# Mutations in a nanobody against a bacterial Ada DNA repair metal-binding domain-containing protein

The target was a bacterial Ada DNA repair metal-binding domain-containing protein: MSEPGRYRLLDGEGRPYRSDTPGTLGGHRAGRRYGRLDCPAALRALARGGYLSQRVFFADADTAVRAGYRPCAVCLPADYALWKAAR

The starting nanobody, numbered sequentially along its chain, was: QVQLVESGGGSVQAGGSLRLSCAASGYTSSLYAVGWFRQAPGKEREGVAALSLRSGDGYYADSVKGRFTVSLDNAKNTVYLQMNSLKPEDTALYYCAALSRFGRADDPGDSGFYWGQGTQVTVSA

Predicted starting complex, target first:
Amino acid sequence: MSEPGRYRLLDGEGRPYRSDTPGTLGGHRAGRRYGRLDCPAALRALARGGYLSQRVFFADADTAVRAGYRPCAVCLPADYALWKAAR
Amino acid sequence: QVQLVESGGGSVQAGGSLRLSCAASGYTSSLYAVGWFRQAPGKEREGVAALSLRSGDGYYADSVKGRFTVSLDNAKNTVYLQMNSLKPEDTALYYCAALSRFGRADDPGDSGFYWGQGTQVTVSA
């Protein structure tokens, strides 16, 4: 039997759902940012005791953007530059 | 689900060294990072270090930089915290926490953290 656990992700409306596929991106709920799962800024914040209750997960960047999250300037600098220029 | 067991705590004199272990079992393929935290009596829990399981890079609180190092033994599903040049202010109950893509469906407020029960570190002057 395959693992019955489901990955908890946010959809493009910011609502939780269960997925058979793990998220590829992480997000910070309060800051409305998304980025790589092991983003240096996120892990540095974790090392200082922050971030614990704010972690969310997305299937892809399109989903994160639809949910109102912006790309992280640290781990996704090219995506951030495009996002900022398009404002 | 993921279970974490810390070990390696104990008593040591200032200047000494200890190595803590955080052994993970269960659905460990979903893990992408491990964090180390500590709580001294009467104080709030604080972050100490974090390790990316993908890159092997370590990240540290300012109070421990240069003294503490995180590392991974992938074959044993174990993360280590090497603590050198220990000081009395390092005395605390030390916890590891694993960050999982799995997300804990049984706790809607928890975004994929699994916690160990802690191991005591005591540093005497």

All structures and binding outcomes described here were computed, and none was measured.

## F102G+G103N

For this binder, the CDR3 pair F102G+G103N was predicted to help binding. The starting design could not be placed reliably on the target, whereas the variant could. Binder Gly102 grazed target Tyr7, Arg8 and Phe57, and binder Asn103 formed a main-chain hydrogen bond with the backbone of target Arg8. Removing a bulky ring and shifting the flexible glycine may have let the loop approach this strand, although neither mutation was tested alone. The variant became the best design so far.

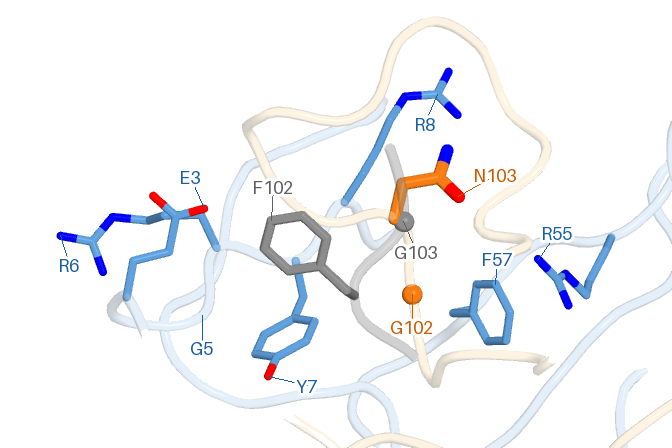
F102G+G103N near target Arg6, Tyr7, Arg8 and Phe57, with old side chains in gray, new ones in orange and target residues in blue. Only one of the repeated predictions is pictured each time, with dashes for its possible hydrogen bonds; some don't hold up in repeat predictions, and the text doesn't count them.

## L99V

The main finding for L99V in CDR3 was that it weakened the predicted interaction. Binder Leu99 had rested against Leu46 in a target helix, and with valine no dependable binding mode emerged. Valine is also hydrophobic, but its shorter, β-branched shape may have fitted this surface poorly. Leucine was kept.

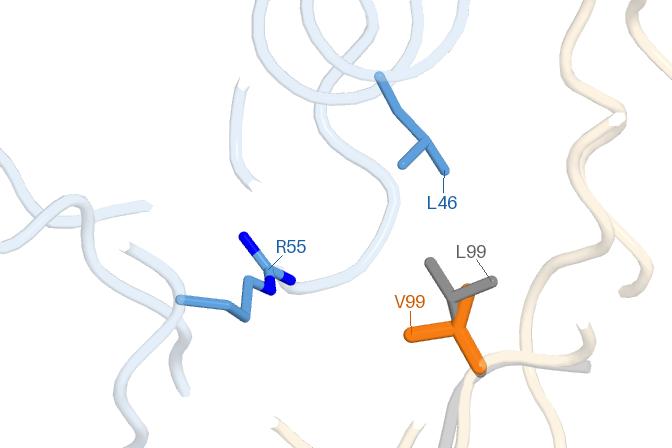
L99V beside target Leu46 and Arg55.

## L99Y

In the presence of L99Y, modelled binding appeared diminished. The binder's placement again became uncertain, and the mutation was dropped. Since a smaller and a larger residue had both fared worse, the contact with target Leu46 probably depended on leucine's particular size and shape.

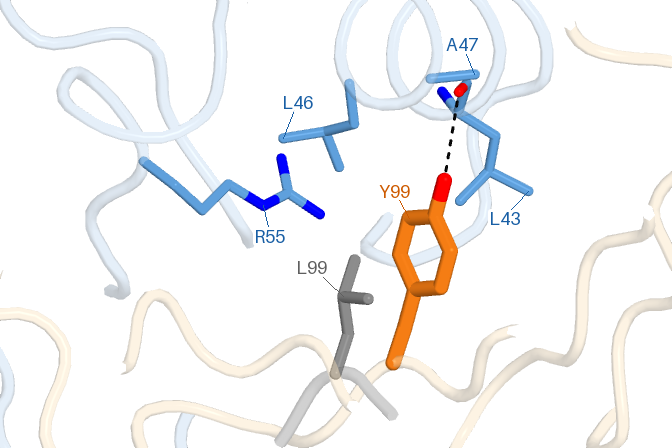
L99Y with target Leu43, Leu46, Ala47 and Arg55.

## Y59D

The Y59D variant was predicted to bind more weakly than the best design so far. In CDR2, binder Tyr59 had lain across the helical target residues Pro40, Leu43 and Arg44. Aspartate might have complemented the arginine's charge, but it offers little nonpolar surface to proline and leucine. The variant had no well-defined position on the target and was set aside.

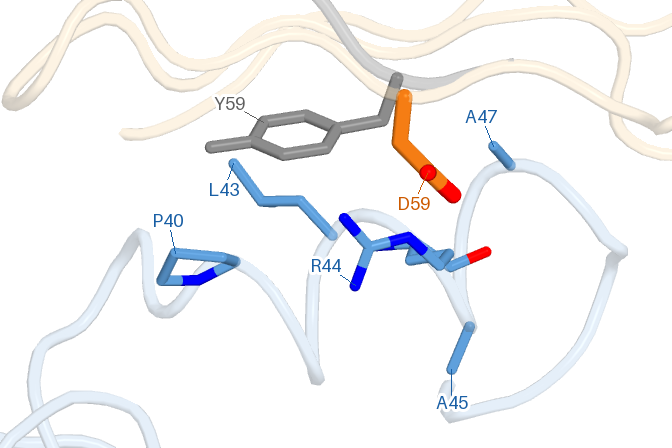
Y59D overlaid on the earlier design's pose, near target Pro40, Leu43 and Arg44.

## S52T

For this binder, S52T in CDR2 hindered predicted binding. Binder Ser52 had sat against target Asp38 and hydrogen-bonded to it. Threonine retains a hydroxyl, yet the complex could no longer be modelled with confidence, suggesting little room for an added methyl group. Serine stayed.

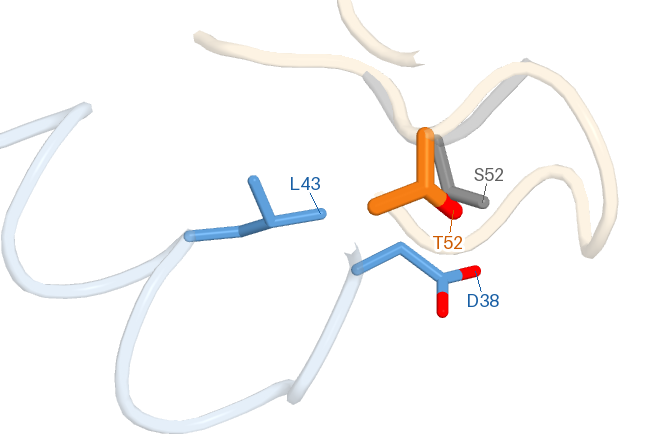
S52T superimposed on the earlier design's pose, beside target Asp38 and Leu43.

## R101I+S111I

The effect of R101I+S111I in CDR3 was to weaken the computed interaction. Binder Arg101 had leaned on target Pro22 and Leu37, while binder Ser111 had no consistent partner. Isoleucine may have lacked the reach of arginine, but the variant gave no reliable complex and the two effects could not be separated. Neither mutation was retained.

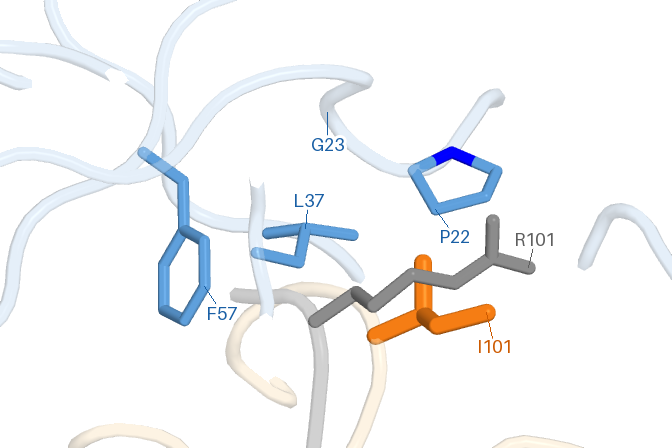
R101I near target Pro22, Gly23, Leu37 and Phe57.

## Y32L

With Y32L in CDR1, predicted binding appeared greatly diminished. Binder Tyr32 had packed against target Leu37 and Phe57 and hydrogen-bonded to target Arg55. Leucine has neither the flat ring nor the hydroxyl, and losing both plausibly explained why no settled binding mode remained. Tyrosine was kept.

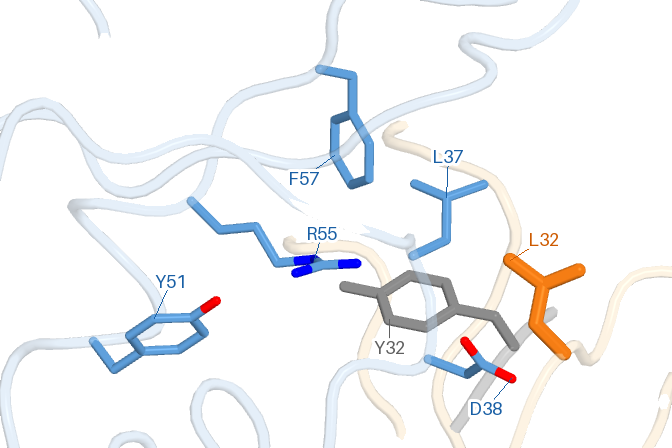
Y32L among target Leu37, Tyr51, Arg55 and Phe57.

## A33M+S52Y

Modelled binding of the A33M+S52Y variant was weaker than that of the best design so far. Binder Ala33, in CDR1, had only brushed target Leu43, and binder Ser52 had engaged target Asp38. Both replacements added bulk and may have crowded the interface, but the placement was too uncertain to show this or to single out either one. Both were discarded.

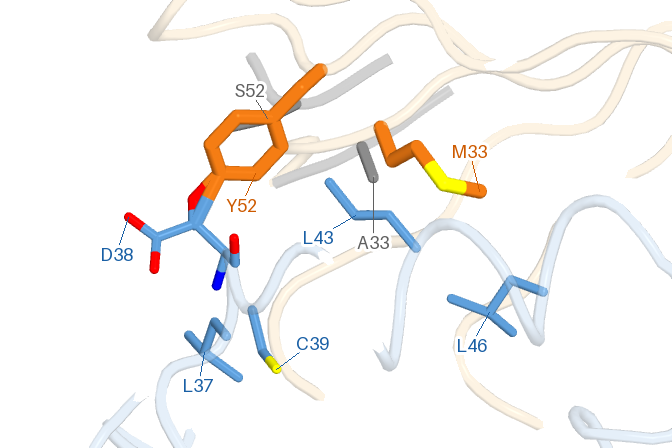
A33M+S52Y with target Leu37, Asp38, Leu43 and Leu46.

## Y27R+S52D

For this binder, Y27R+S52D was predicted to hinder binding. Binder Tyr27, in CDR1, had made only glancing contact with target Ser2 and Tyr7. At binder position 52, aspartate would replace a hydrogen-bond donor with a negative charge facing target Asp38. Repulsion was therefore a reasonable inference, though no trustworthy structure emerged and Y27R may have contributed. The pair was not adopted.

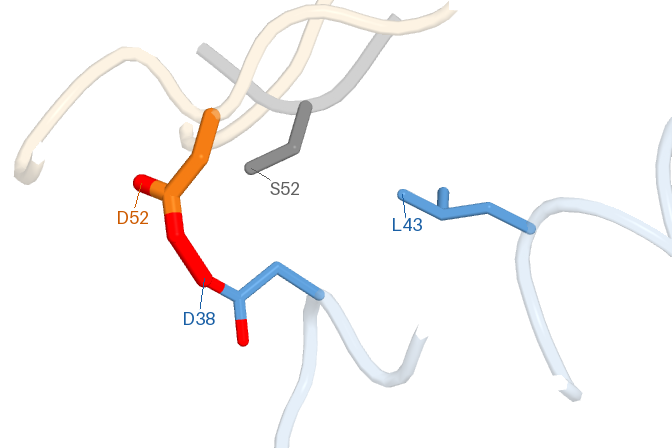
S52D beside target Asp38 and Leu43.

## Y59S

The key point about Y59S was that it weakened the modelled interaction. Serine is too small to span target Pro40, Leu43 and Arg44 as the ring had, and the binder's orientation was left unresolved. Because neutral serine fared poorly as aspartate had, lost packing was a likelier explanation than charge alone. Binder Tyr59 was retained.

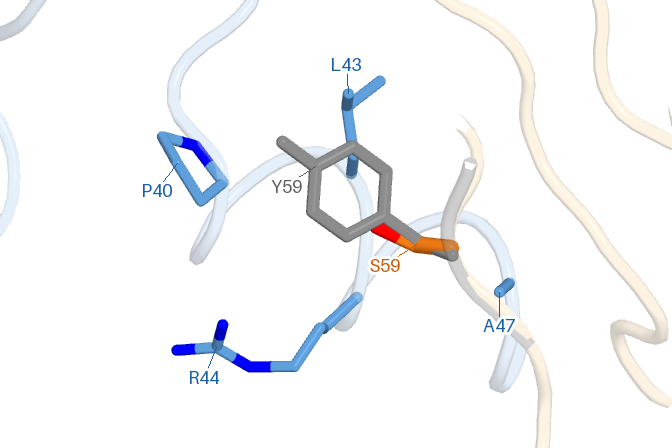
Y59S near target Pro40, Leu43, Arg44 and Ala47.

## N103Q

In the presence of N103Q, predicted binding appeared essentially unaffected. Binder Gln103 preserved the backbone hydrogen bond to target Arg8 and added packing against it, while binder Tyr27 gained contact with target Glu3. These additions brought no clear benefit. A bond between main chains could presumably accommodate either amide side chain, and asparagine was carried forward.

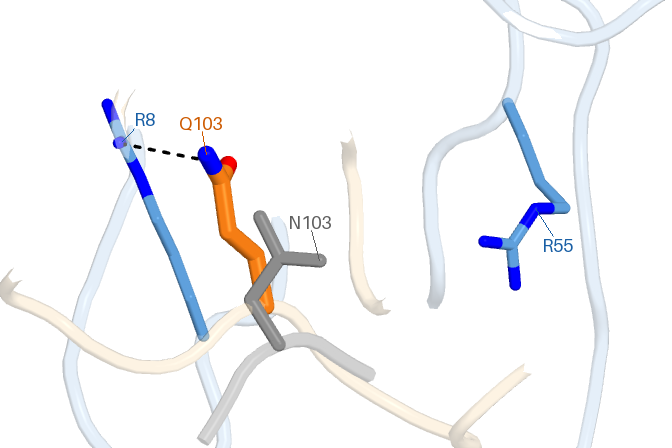
N103Q with target Arg8 and Arg55.

## S111D

The S111D variant was predicted to bind more strongly than the best design so far. Binder Ser111 had made no lasting contact, whereas Asp111 formed a hydrogen bond involving the backbone with target Arg55. A negative charge near this arginine may also have helped, although no salt bridge was seen. The variant became the best design so far.

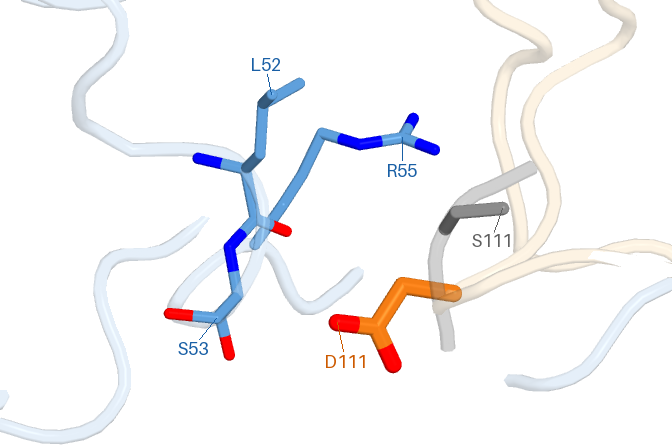
S111D near target Leu52, Ser53 and Arg55.

## Y32K+S52L

For this binder, Y32K+S52L severely hindered predicted binding. Binder Tyr32 had contacted target Leu37, Asp38 and Phe57 and hydrogen-bonded to target Arg55. Lysine would remove the ring and bring positive charge near that arginine, while leucine could not reproduce the hydrogen bond from binder Ser52 to target Asp38. No convincing complex was obtained. The size of the loss echoed Y32L, but it could not be apportioned, and both mutations were rejected.

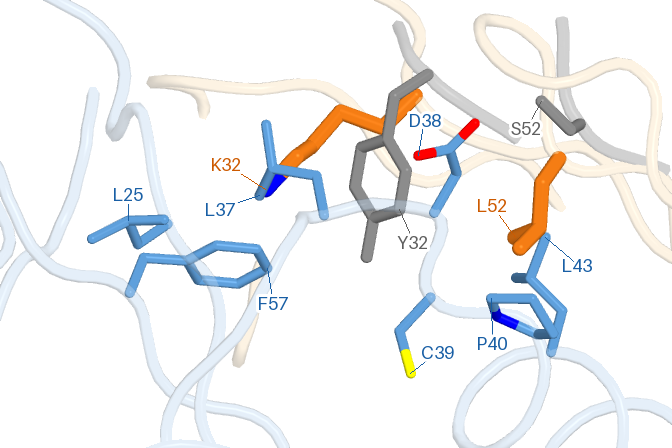
Y32K+S52L overlaid on the earlier design's pose, among target Leu37, Asp38, Leu43 and Phe57.

## R101Y

The result of R101Y was a weaker predicted interaction. Binder Tyr101 still lay against target Pro22 and Leu37, but the main-chain hydrogen bond that Arg101 had by then formed with target Gly23 disappeared. Binder Tyr32 also lost contact with target Phe57. The rigid ring may have displaced the loop, and arginine was kept.

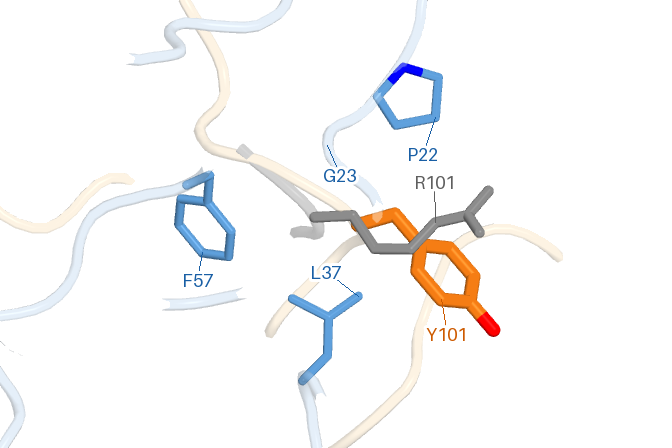
R101Y beside target Pro22, Gly23, Leu37 and Phe57.

## A50F

With A50F in CDR2, computed binding appeared diminished. Binder Phe50 touched target Leu46 and Ala47 as alanine had, but its surroundings changed. Binder Tyr32 lost target Phe57, binder Phe37 lost target Leu46, and binder Val48 lost its backbone hydrogen bond to target Ala47. Binder Arg54 gained contact with target Asp38 but approached the similarly charged target Arg36. The larger side chain seemed to have shifted the binder along the helix, and alanine stayed.

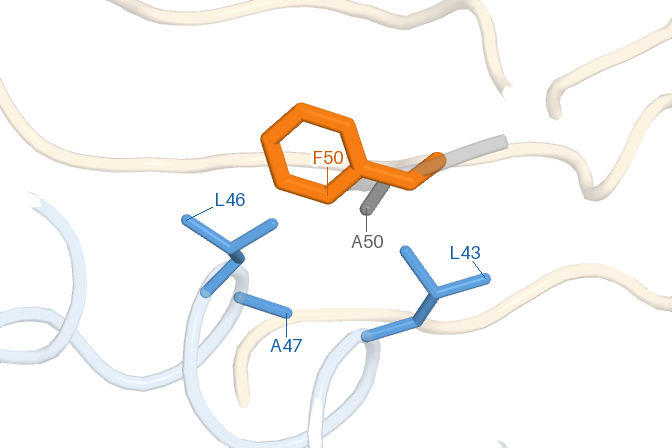
A50F against target Leu43, Leu46 and Ala47.

## R104Q

Predicted binding of the R104Q variant was stronger than that of the best design so far. In CDR3, binder Arg104 had stood close to target Arg6, whereas neutral Gln104 lightly touched target Arg6 and Tyr7. Binder Leu99 also gained packing against target Tyr51. In exchange, binder Arg101, Asn103 and Ala105 lost backbone hydrogen bonds to target Gly23, Arg8 and Arg6, respectively, and binder Arg54 neared target Arg36. Relief of repulsion at position 104 may have outweighed these costs, though the contacts alone did not settle this. The mutation was adopted.

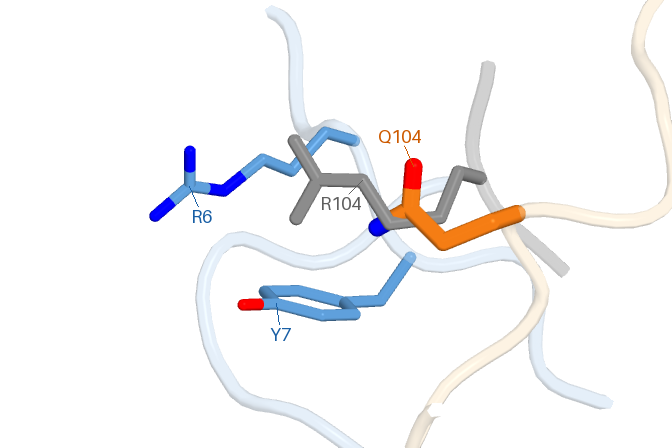
R104Q beside target Arg6 and Tyr7.

## F102G+G103N+R104Q+S111D

The best design overall carried F102G+G103N+R104Q+S111D and was predicted to bind far better than the start, with moderate confidence in its modelled interface.

Its sequence was: QVQLVESGGGSVQAGGSLRLSCAASGYTSSLYAVGWFRQAPGKEREGVAALSLRSGDGYYADSVKGRFTVSLDNAKNTVYLQMNSLKPEDTALYYCAALSRGNQADDPGDDGFYWGQGTQVTVSA

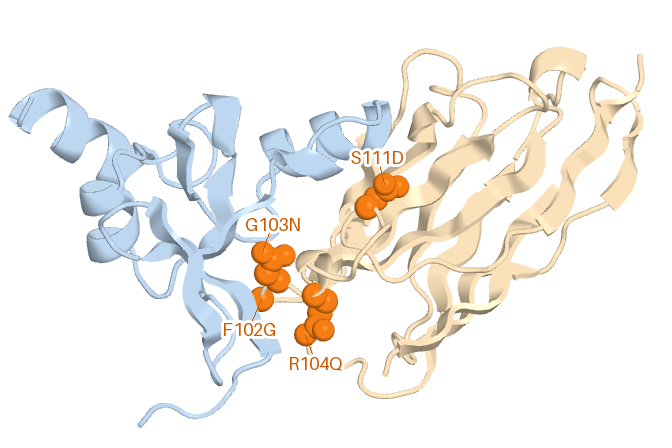
The whole final complex, with the target in pale blue, the binder in pale orange and the side chains changed by F102G+G103N+R104Q+S111D as orange spheres.

The predictions favored a binder that covered the target's helical face with closely fitted side chains: aromatic Tyr59 over target Pro40, Leu43 and Arg44, small Ala50 against target Leu43, Leu46 and Ala47, and Leu99 against target Leu46. Binder Tyr32 appeared the most sensitive position, and in the final model it packed against target Leu37 and Phe57 and hydrogen-bonded to target Tyr51. A small hydrogen-bond donor, binder Ser52, suited target Asp38, and long, flexible binder Arg101 suited target Pro22 and Leu37. Binder Phe37 and Phe113 covered target Leu46 and Leu52, and binder Arg54 and Asp106 formed salt bridges with target Asp38 and Arg18, respectively, but these positions were never varied.

In CDR3, the predictions favored Gly102 together with an amide at 103, neutral Gln104 near target Arg6, and acidic Asp111 near target Arg55. They disfavored removing the binder's rings at 32 or 59, adding bulk at 50 or 52, exchanging Leu99 for valine or tyrosine, putting tyrosine at 101, and leaving a positive charge at 104.